A minibinder for a rubrerythrin diiron-binding domain-containing protein

This site asks a binder to cover leucine, valine and aromatic side chains while accommodating the charged and polar groups among them, which are costly to strip of water unless they find new partners. It lies on a mostly helical surface of a rubrerythrin diiron-binding domain-containing protein from Candidatus Glassbacteria. All structures and outcomes here are computed predictions, untested by experiment.

Target sequence: MSENRSQDIQLIKLAAQVEKDSLQFLDKFIERAGASQIIPFLQQVQEESKGDLETIEVLLASLESEQVTNDMAGLSLDDYVKELQKKKSERYYPQARTKELLGELYNPIRVLGYLAESLNELADFYSTSASNIFYENEKSSFINMAAKKKDRADVVSRKRKEIITRFP

Starting binder, 63 residues: MTEEEIFRDLLEILKELGPEAQEEYEEFRRKDPMGRFLARHYGEEYALVFFLMVLERRRRREQ

The predicted pose of the binder on its target:
């Protein structure tokens, strides 16, 4: 009972971390983009992404009220995950990429390209992680999140194409 | 614990599981979208700890 739930909780904690890192990147880009024509669009993406994080955090909070511990070979994998999470993440996605991309903040075509690529990567992360979730409600939440990220990547890609054709 | 010490501990757990598990981890890290994502963006320590969680769950189901 408790081992499957504990392991599902760790995958969901990872998803929450991924969402927080993605929002942090988007926040920094919006703050630094100035009067870019894509700011209202990016703010729409930001609001959708905040909703995604809230969904994951609500799921996690309900599961953590029932949390248990487990051990493997005399060691708890939870303990290793907790230690990794204590490290300030200069290396966490997308913070490792933030310095490289900040020099490109005023190029809406490149920013939208990166955003679409990142959303597709997140969709793949959620769909693959869903196959590793034991309980059906949480698995369905990840499948739904994968679909959301995929759809959003398509919306971003269409916005990018719109800008390319408007400014040949 | 440092990230290097964590990785060393996780590698010892992987070695104890045998060469088949070691080969499977390399496939996970290189080819699986979750494994590739974790190794690329968060570090091999994350990829390995989550591989071990997935492997443990799979082995419980096979019992």
């Amino acid at each position: 009972m408790s081992e499957n739930r504990s392991q599902d909780i760790q995958l969901i904690k990872l998803a929450a971390q991924v969402e927080k890192d993605s929002l942090q990147f988007l926040d920094k880009f919006i703050e630094r983009a100035g009067a870019s024509q894509i700011i209202p669009f990016l703010q729409q993406v930001q609001e959708e992404s905040k909703g995604d994080l809230e969904t994951i955090e609500v799921l996690l909070a309900s599961l953590e009220s029932e949390q248990v511990t487990n051990d493997m070979a005399g060691l708890s994998l939870d303990d290793y995950v907790k230690e990794l999470q204590k490290k300030k993440s200069e290396r966490y996605y997308p913070q490792a990429r933030t310095k490289e991309l900040l020099g490109e903040l005023y190029n809406p075509i490149r920013v939208l390209g990166y955003l679409a690529e990142s959303l597709n990567e997140l969709a793949d992360f959620y769909s693959t992680s869903a196959s590793n979730i034991f309980y059906e409600n949480e698995k369905s939440s990840f499948i739904n999140m994968a679909a959301k990220k995929k759809d959003r990547a398509d919306v971003v890609s269409r916005k990018r194409k719109e800008i390319i054709t408007r400014f040949p | 614990m440092t990230e290097e010490e964590i990785f060393r501990d996780l590698l010892e757990i992987l070695k104890e599981l045998g060469p088949e598990a070691q080969e499977e981890y390399e496939e996970f890290r290189r080819k699986d979208p979750m494994g590739r994502f974790l190794a690329r963006h968060y570090g091999e320590e994350y990829a390995l700890v989550f591989f071990l969680m997935v492997l443990e769950r799979r082995r419980r189901r096979e019992q």

Each step mutates the reference, the best design so far, and is compared with it. Mutations always refer to the binder.

In step 1, R57K ranks lower than the starting design. The arginine, on binder helix 4, forms a salt bridge with target D8 and hydrogen bonds with target Q7 and the N132 backbone. Lysine keeps the charge, but the variant cannot be placed reliably, so its contacts are unknown.

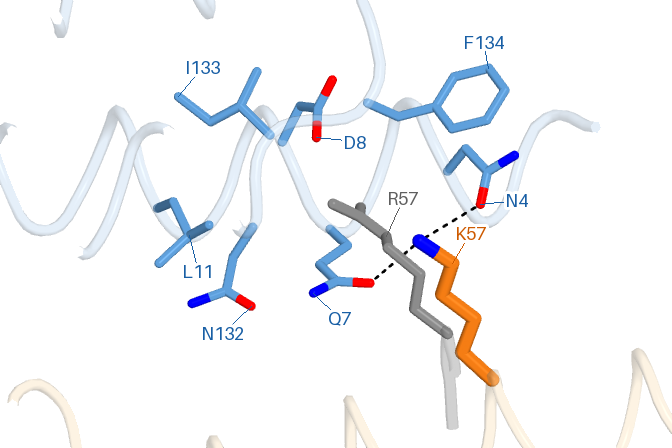
R57K near target Q7, D8 and N132, with the old side chain gray, the new one orange and target residues blue. These views use one predicted model apiece and draw its polar contacts as dashes; only those that persist from model to model count as bonds in the text.

Step 2, P33F/H41N, ranks about the same and is not kept. On helix 3, position 33 trades contact with target T128 for D124 and F125. Histidine 41 hydrogen bonds to target E121 and, backbone to backbone, to Y93, whereas asparagine only grazes E121. A gain and a loss may be cancelling.

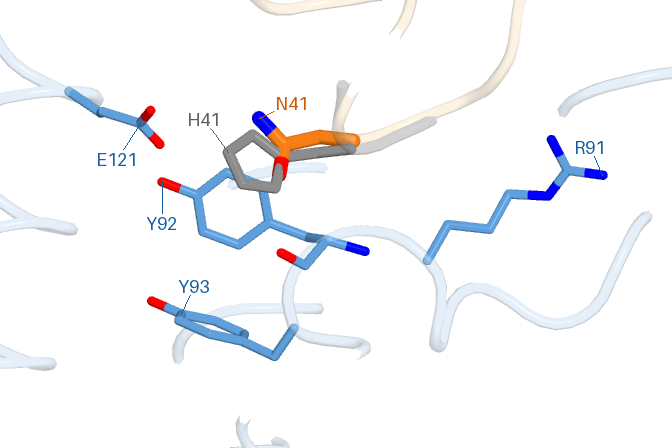
H41N beside target R91, Y92, Y93 and E121.

In step 3, H41N alone ranks far worse, and no dependable binding mode emerges. The histidine's packing against target Y93 and hydrogen bond to E121 therefore appear valuable. Comparison with step 2 suggests that P33F compensates for their loss there.

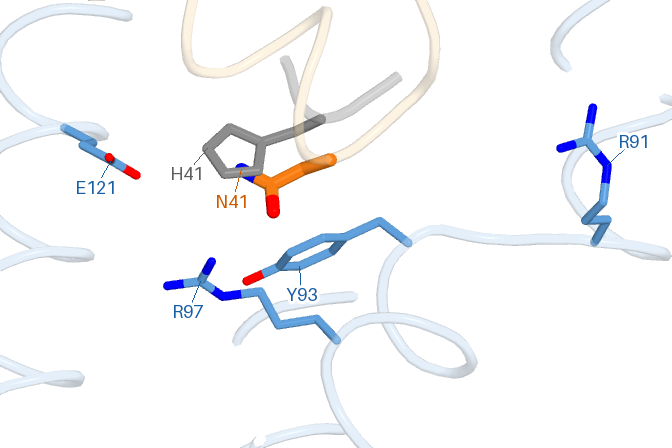
H41N with target R91, Y93, R97 and E121.

Step 4, T2I/D9T, is predicted to diminish binding greatly, and the complex becomes uncertain. Binder T2, in the opening loop, hardly reaches target K87, while D9 on helix 1 lies against target Y80 and hydrogen bonds to it. Disturbing that bond is a plausible cause, but neither mutation is tested alone.

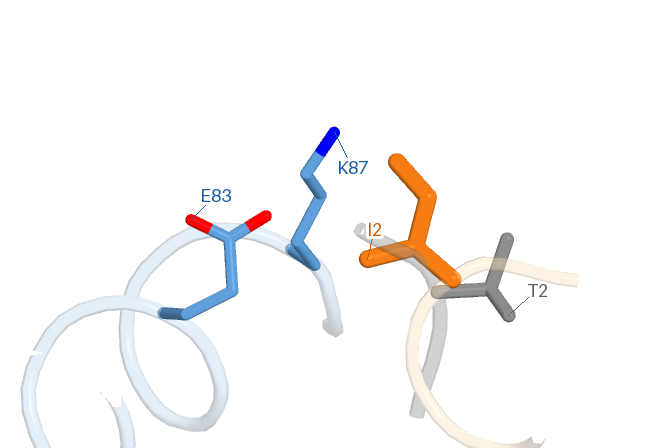
T2I near target E83 and K87.

With P33A in step 5, predicted affinity is lower. The proline rests on target T128, and the alanine variant has no trustworthy placement. Alanine offers less nonpolar surface and constrains the backbone less, either of which could matter.

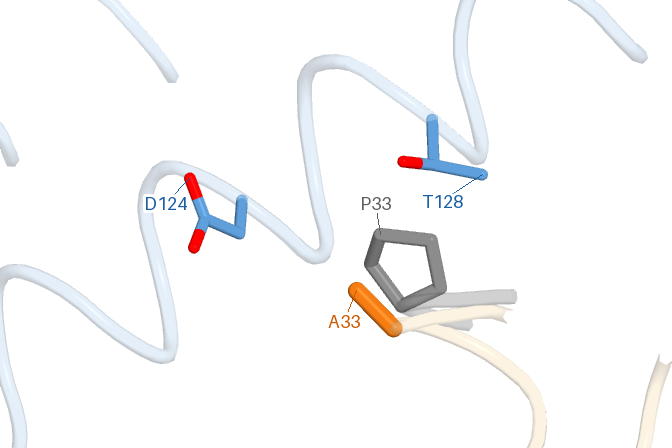
P33A laid onto the earlier design's pose, beside target D124 and T128.

Step 6, L38F, ranks worse. The leucine on helix 3 meets target L14 in a simple aliphatic contact. A rigid, larger ring may fit that space poorly, though the variant's position is too uncertain to show a clash.

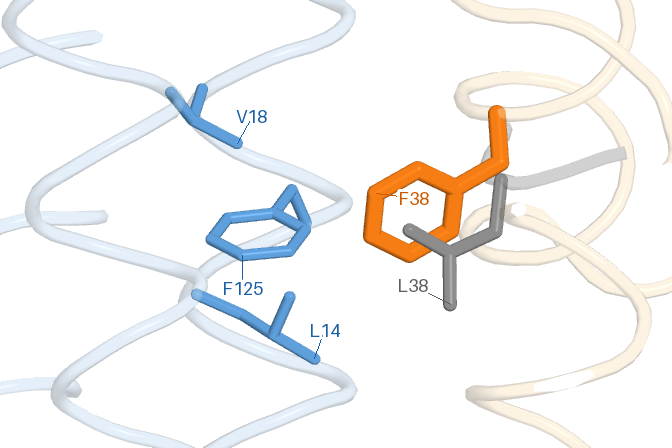
L38F among target L14, V18 and F125.

In step 7, the R57Y variant is expected to be a weaker binder. Tyrosine cannot reproduce arginine's salt bridge to target D8, and its ring may be awkward beside target Q7. With no reliable model of the complex, this remains conjecture. The starting design is still the reference.

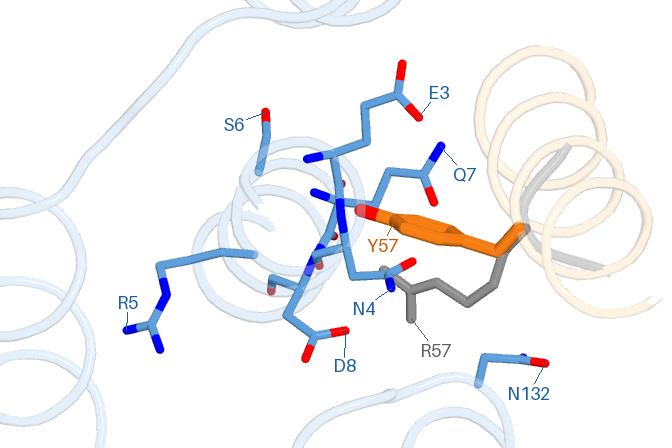
R57Y laid onto the earlier design's pose, near target Q7, D8 and N132.

Step 8, E56Q/R57N, ranks higher and becomes the reference. On helix 4, E56 hydrogen bonds to target Q7 but sits near the negative charge of target E3; the neutral glutamine just brushes target L77. Asparagine 57 keeps a hydrogen bond to target Q7 while giving up D8 and N132, and binder R60 loses its bond to Q7. Relief of charge repulsion may outweigh these losses, although the effects of the mutations cannot be separated.

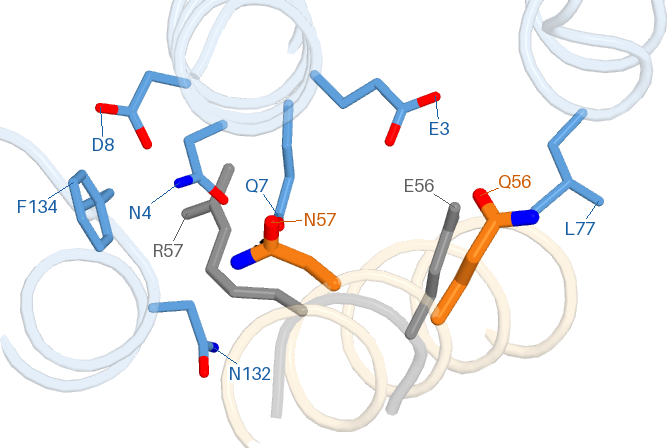
E56Q/R57N with target E3, Q7, D8, L77 and N132.

Step 9, K31N/Y46I, is predicted to boost binding, and both mutations carry forward. Position 31, on helix 2, has no lasting target contact before or after. On helix 4, isoleucine 46 retains the tyrosine's contacts with target L84 and K88 but leaves L14. Nearby, binder E45 gains a salt bridge to target K88, and binder V49 gains target Y80 and L84. The smaller side chain may let the helix settle closer, though K31N could contribute indirectly.

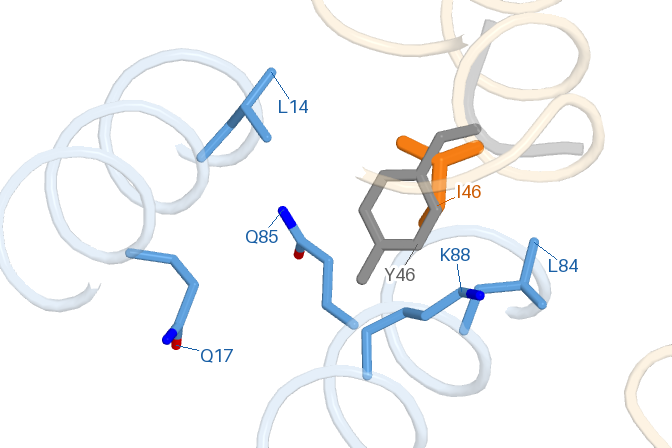
Y46I beside target L14, L84 and K88.

In step 10, P33S/V54F ranks lower. Serine 33 keeps target T128 but loses D124, which the proline touches in this reference. Phenylalanine 54, on helix 4, adds target Q7 and L11 to valine's contact with N132. Meanwhile, binder M34 loses target F125 and S129, and binder F37 loses target L122. Looser packing along helix 3 may be the cost, and either mutation could cause it.

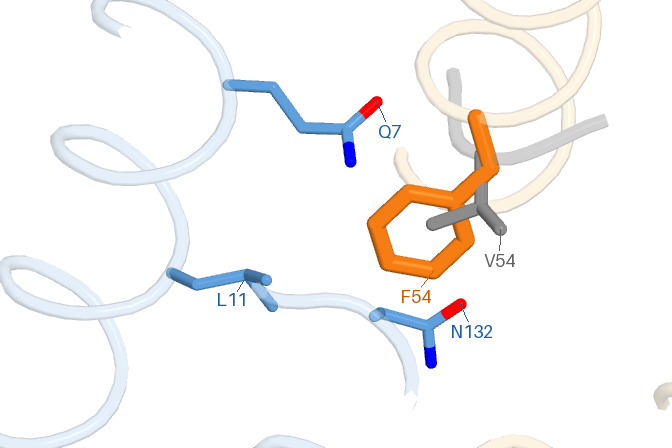
V54F with target Q7, L11 and N132.

For F50W/M53R in step 11, predicted affinity is lower. On helix 4, tryptophan 50 covers the same target residues as phenylalanine: Q10, L11, L14 and V81. Methionine 53 lies against target Q7, Q10 and L11, whereas arginine hydrogen bonds to Q10, touches L77 and pairs with D78. The new polar bonds may not repay the lost packing, or the tryptophan may be too bulky.

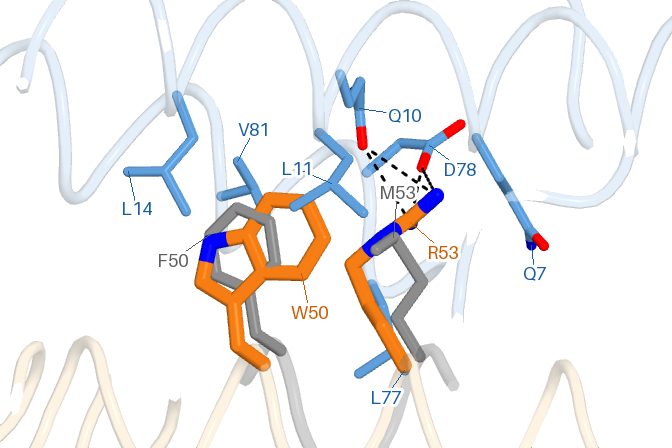
F50W/M53R among target Q10, L11, L14, L77, D78 and V81.

Step 12, V54L, ranks better and becomes the reference. Leucine keeps the contact with target N132 and extends to Q7, although binder M53 loses target L11. The extra reach of a flexible aliphatic side chain probably fills this space better. Phenylalanine also reaches Q7 in step 10, but the accompanying P33S obscures its effect.

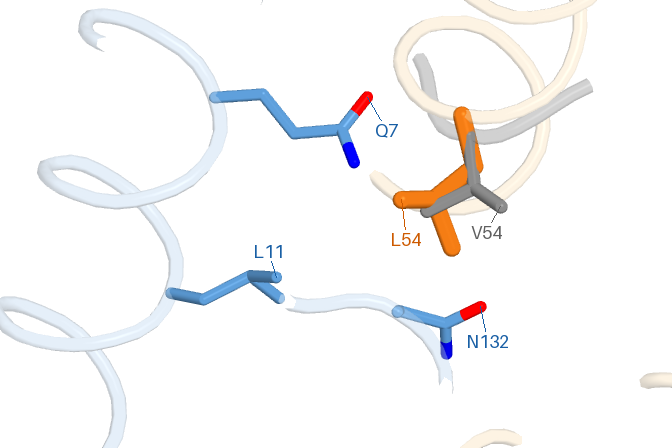
V54L with target Q7, L11 and N132.

Step 13, P33L/I46V, is predicted to diminish binding. Both positions keep their target partners, D124 and T128 for residue 33, and L84 and K88 for residue 46, so the direct contacts explain little. Elsewhere, binder M34 loses target F125 and S129, as in step 10, and binder Y42 loses its packing against target D21. New contacts from binder M1 to target Y80 and binder R60 to target E3 apparently do not compensate.

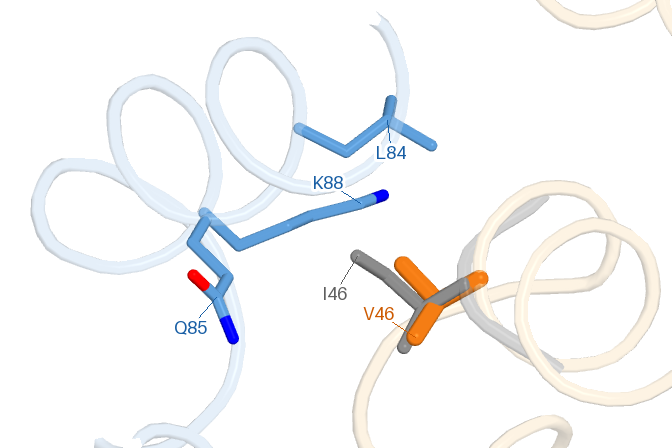
I46V near target L84, Q85 and K88.

In step 14, E45A/F50A ranks far lower, with no convincing docked arrangement. The mutations remove the carboxylate that pairs with target K88 and the ring that covers target Q10, L11, L14 and V81. This step alone cannot tell which loss from helix 4 matters more.

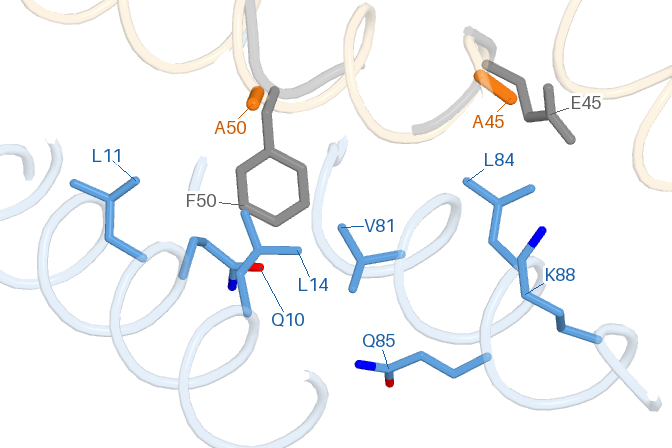
E45A/F50A with target Q10, L11, L14, V81, L84 and K88.

In step 15, E45A alone leaves predicted affinity about unchanged and is not kept. Alanine still touches target L84, and losing the salt bridge to K88 seems to cost little. This points to F50A as the main cause of the previous drop, probably because it leaves a hydrophobic patch uncovered.

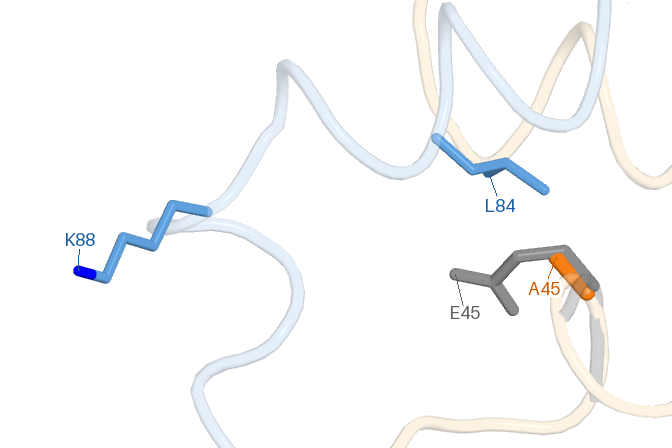
E45A beside target L84 and K88.

Step 16, R40F, ranks about level with the reference, which stays. On helix 3, the arginine forms a salt bridge with target E121 but lies near the positive target R97. Phenylalanine only skims target Q95. Removing an attraction and a repulsion together may explain the even outcome.

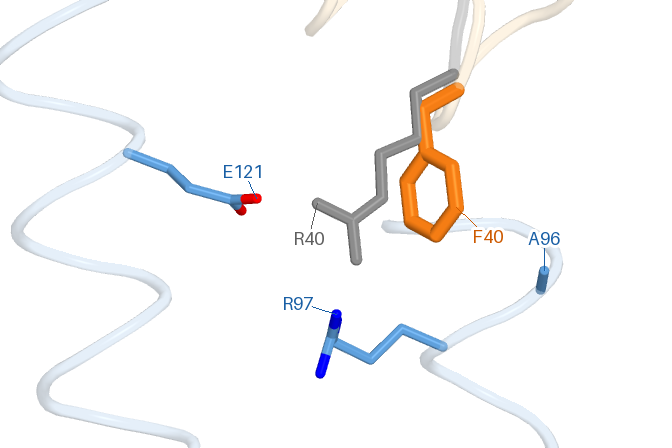
R40F near target A96, R97 and E121.

The best design is the one from step 12. It carries K31N/Y46I/V54L/E56Q/R57N, ranks far higher than the start and has a confidently predicted interface.

Final sequence: MTEEEIFRDLLEILKELGPEAQEEYEEFRRNDPMGRFLARHYGEEIALVFFLMLLQNRRRREQ

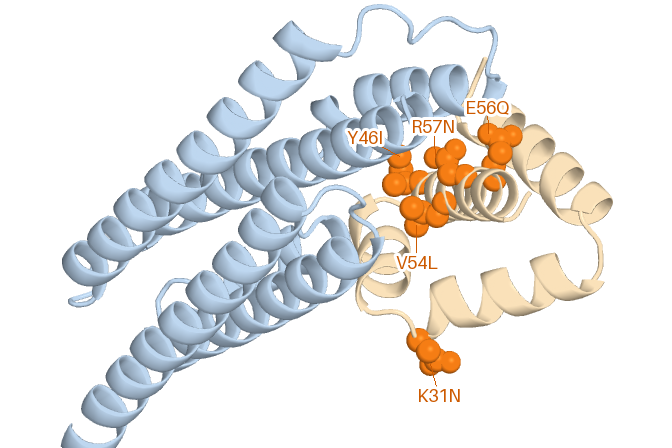
The final complex, with the target pale blue, the binder pale orange and side chains that differ from the start as orange spheres.

The predictions favor a hydrophobic center built from binder helices 3 and 4. Binder F50 covers target L11, L14 and V81, leucine is preferred to phenylalanine at 38, and binder H41 engages target Y93 and E121. Binder M34, F37 and Y42 also make broad contacts, though none is mutated here. Medium aliphatic side chains suit the flanks: leucine at 54 against target Q7 and N132 and, on evidence from paired mutations only, isoleucine at 46 against target L84 and K88.

At the polar edge, the predictions favor the neutral amides Q56 and N57 together on the binder, preserving a hydrogen bond to target Q7 without placing an acid beside target E3. Salt bridges from binder positions 40 and 45 appear individually dispensable. They also favor keeping binder P33 and, less certainly, D9 against target Y80. The changes to avoid are shrinking binder F50 to alanine, replacing H41 with asparagine on its own, and putting lysine or tyrosine at 57 beside E56.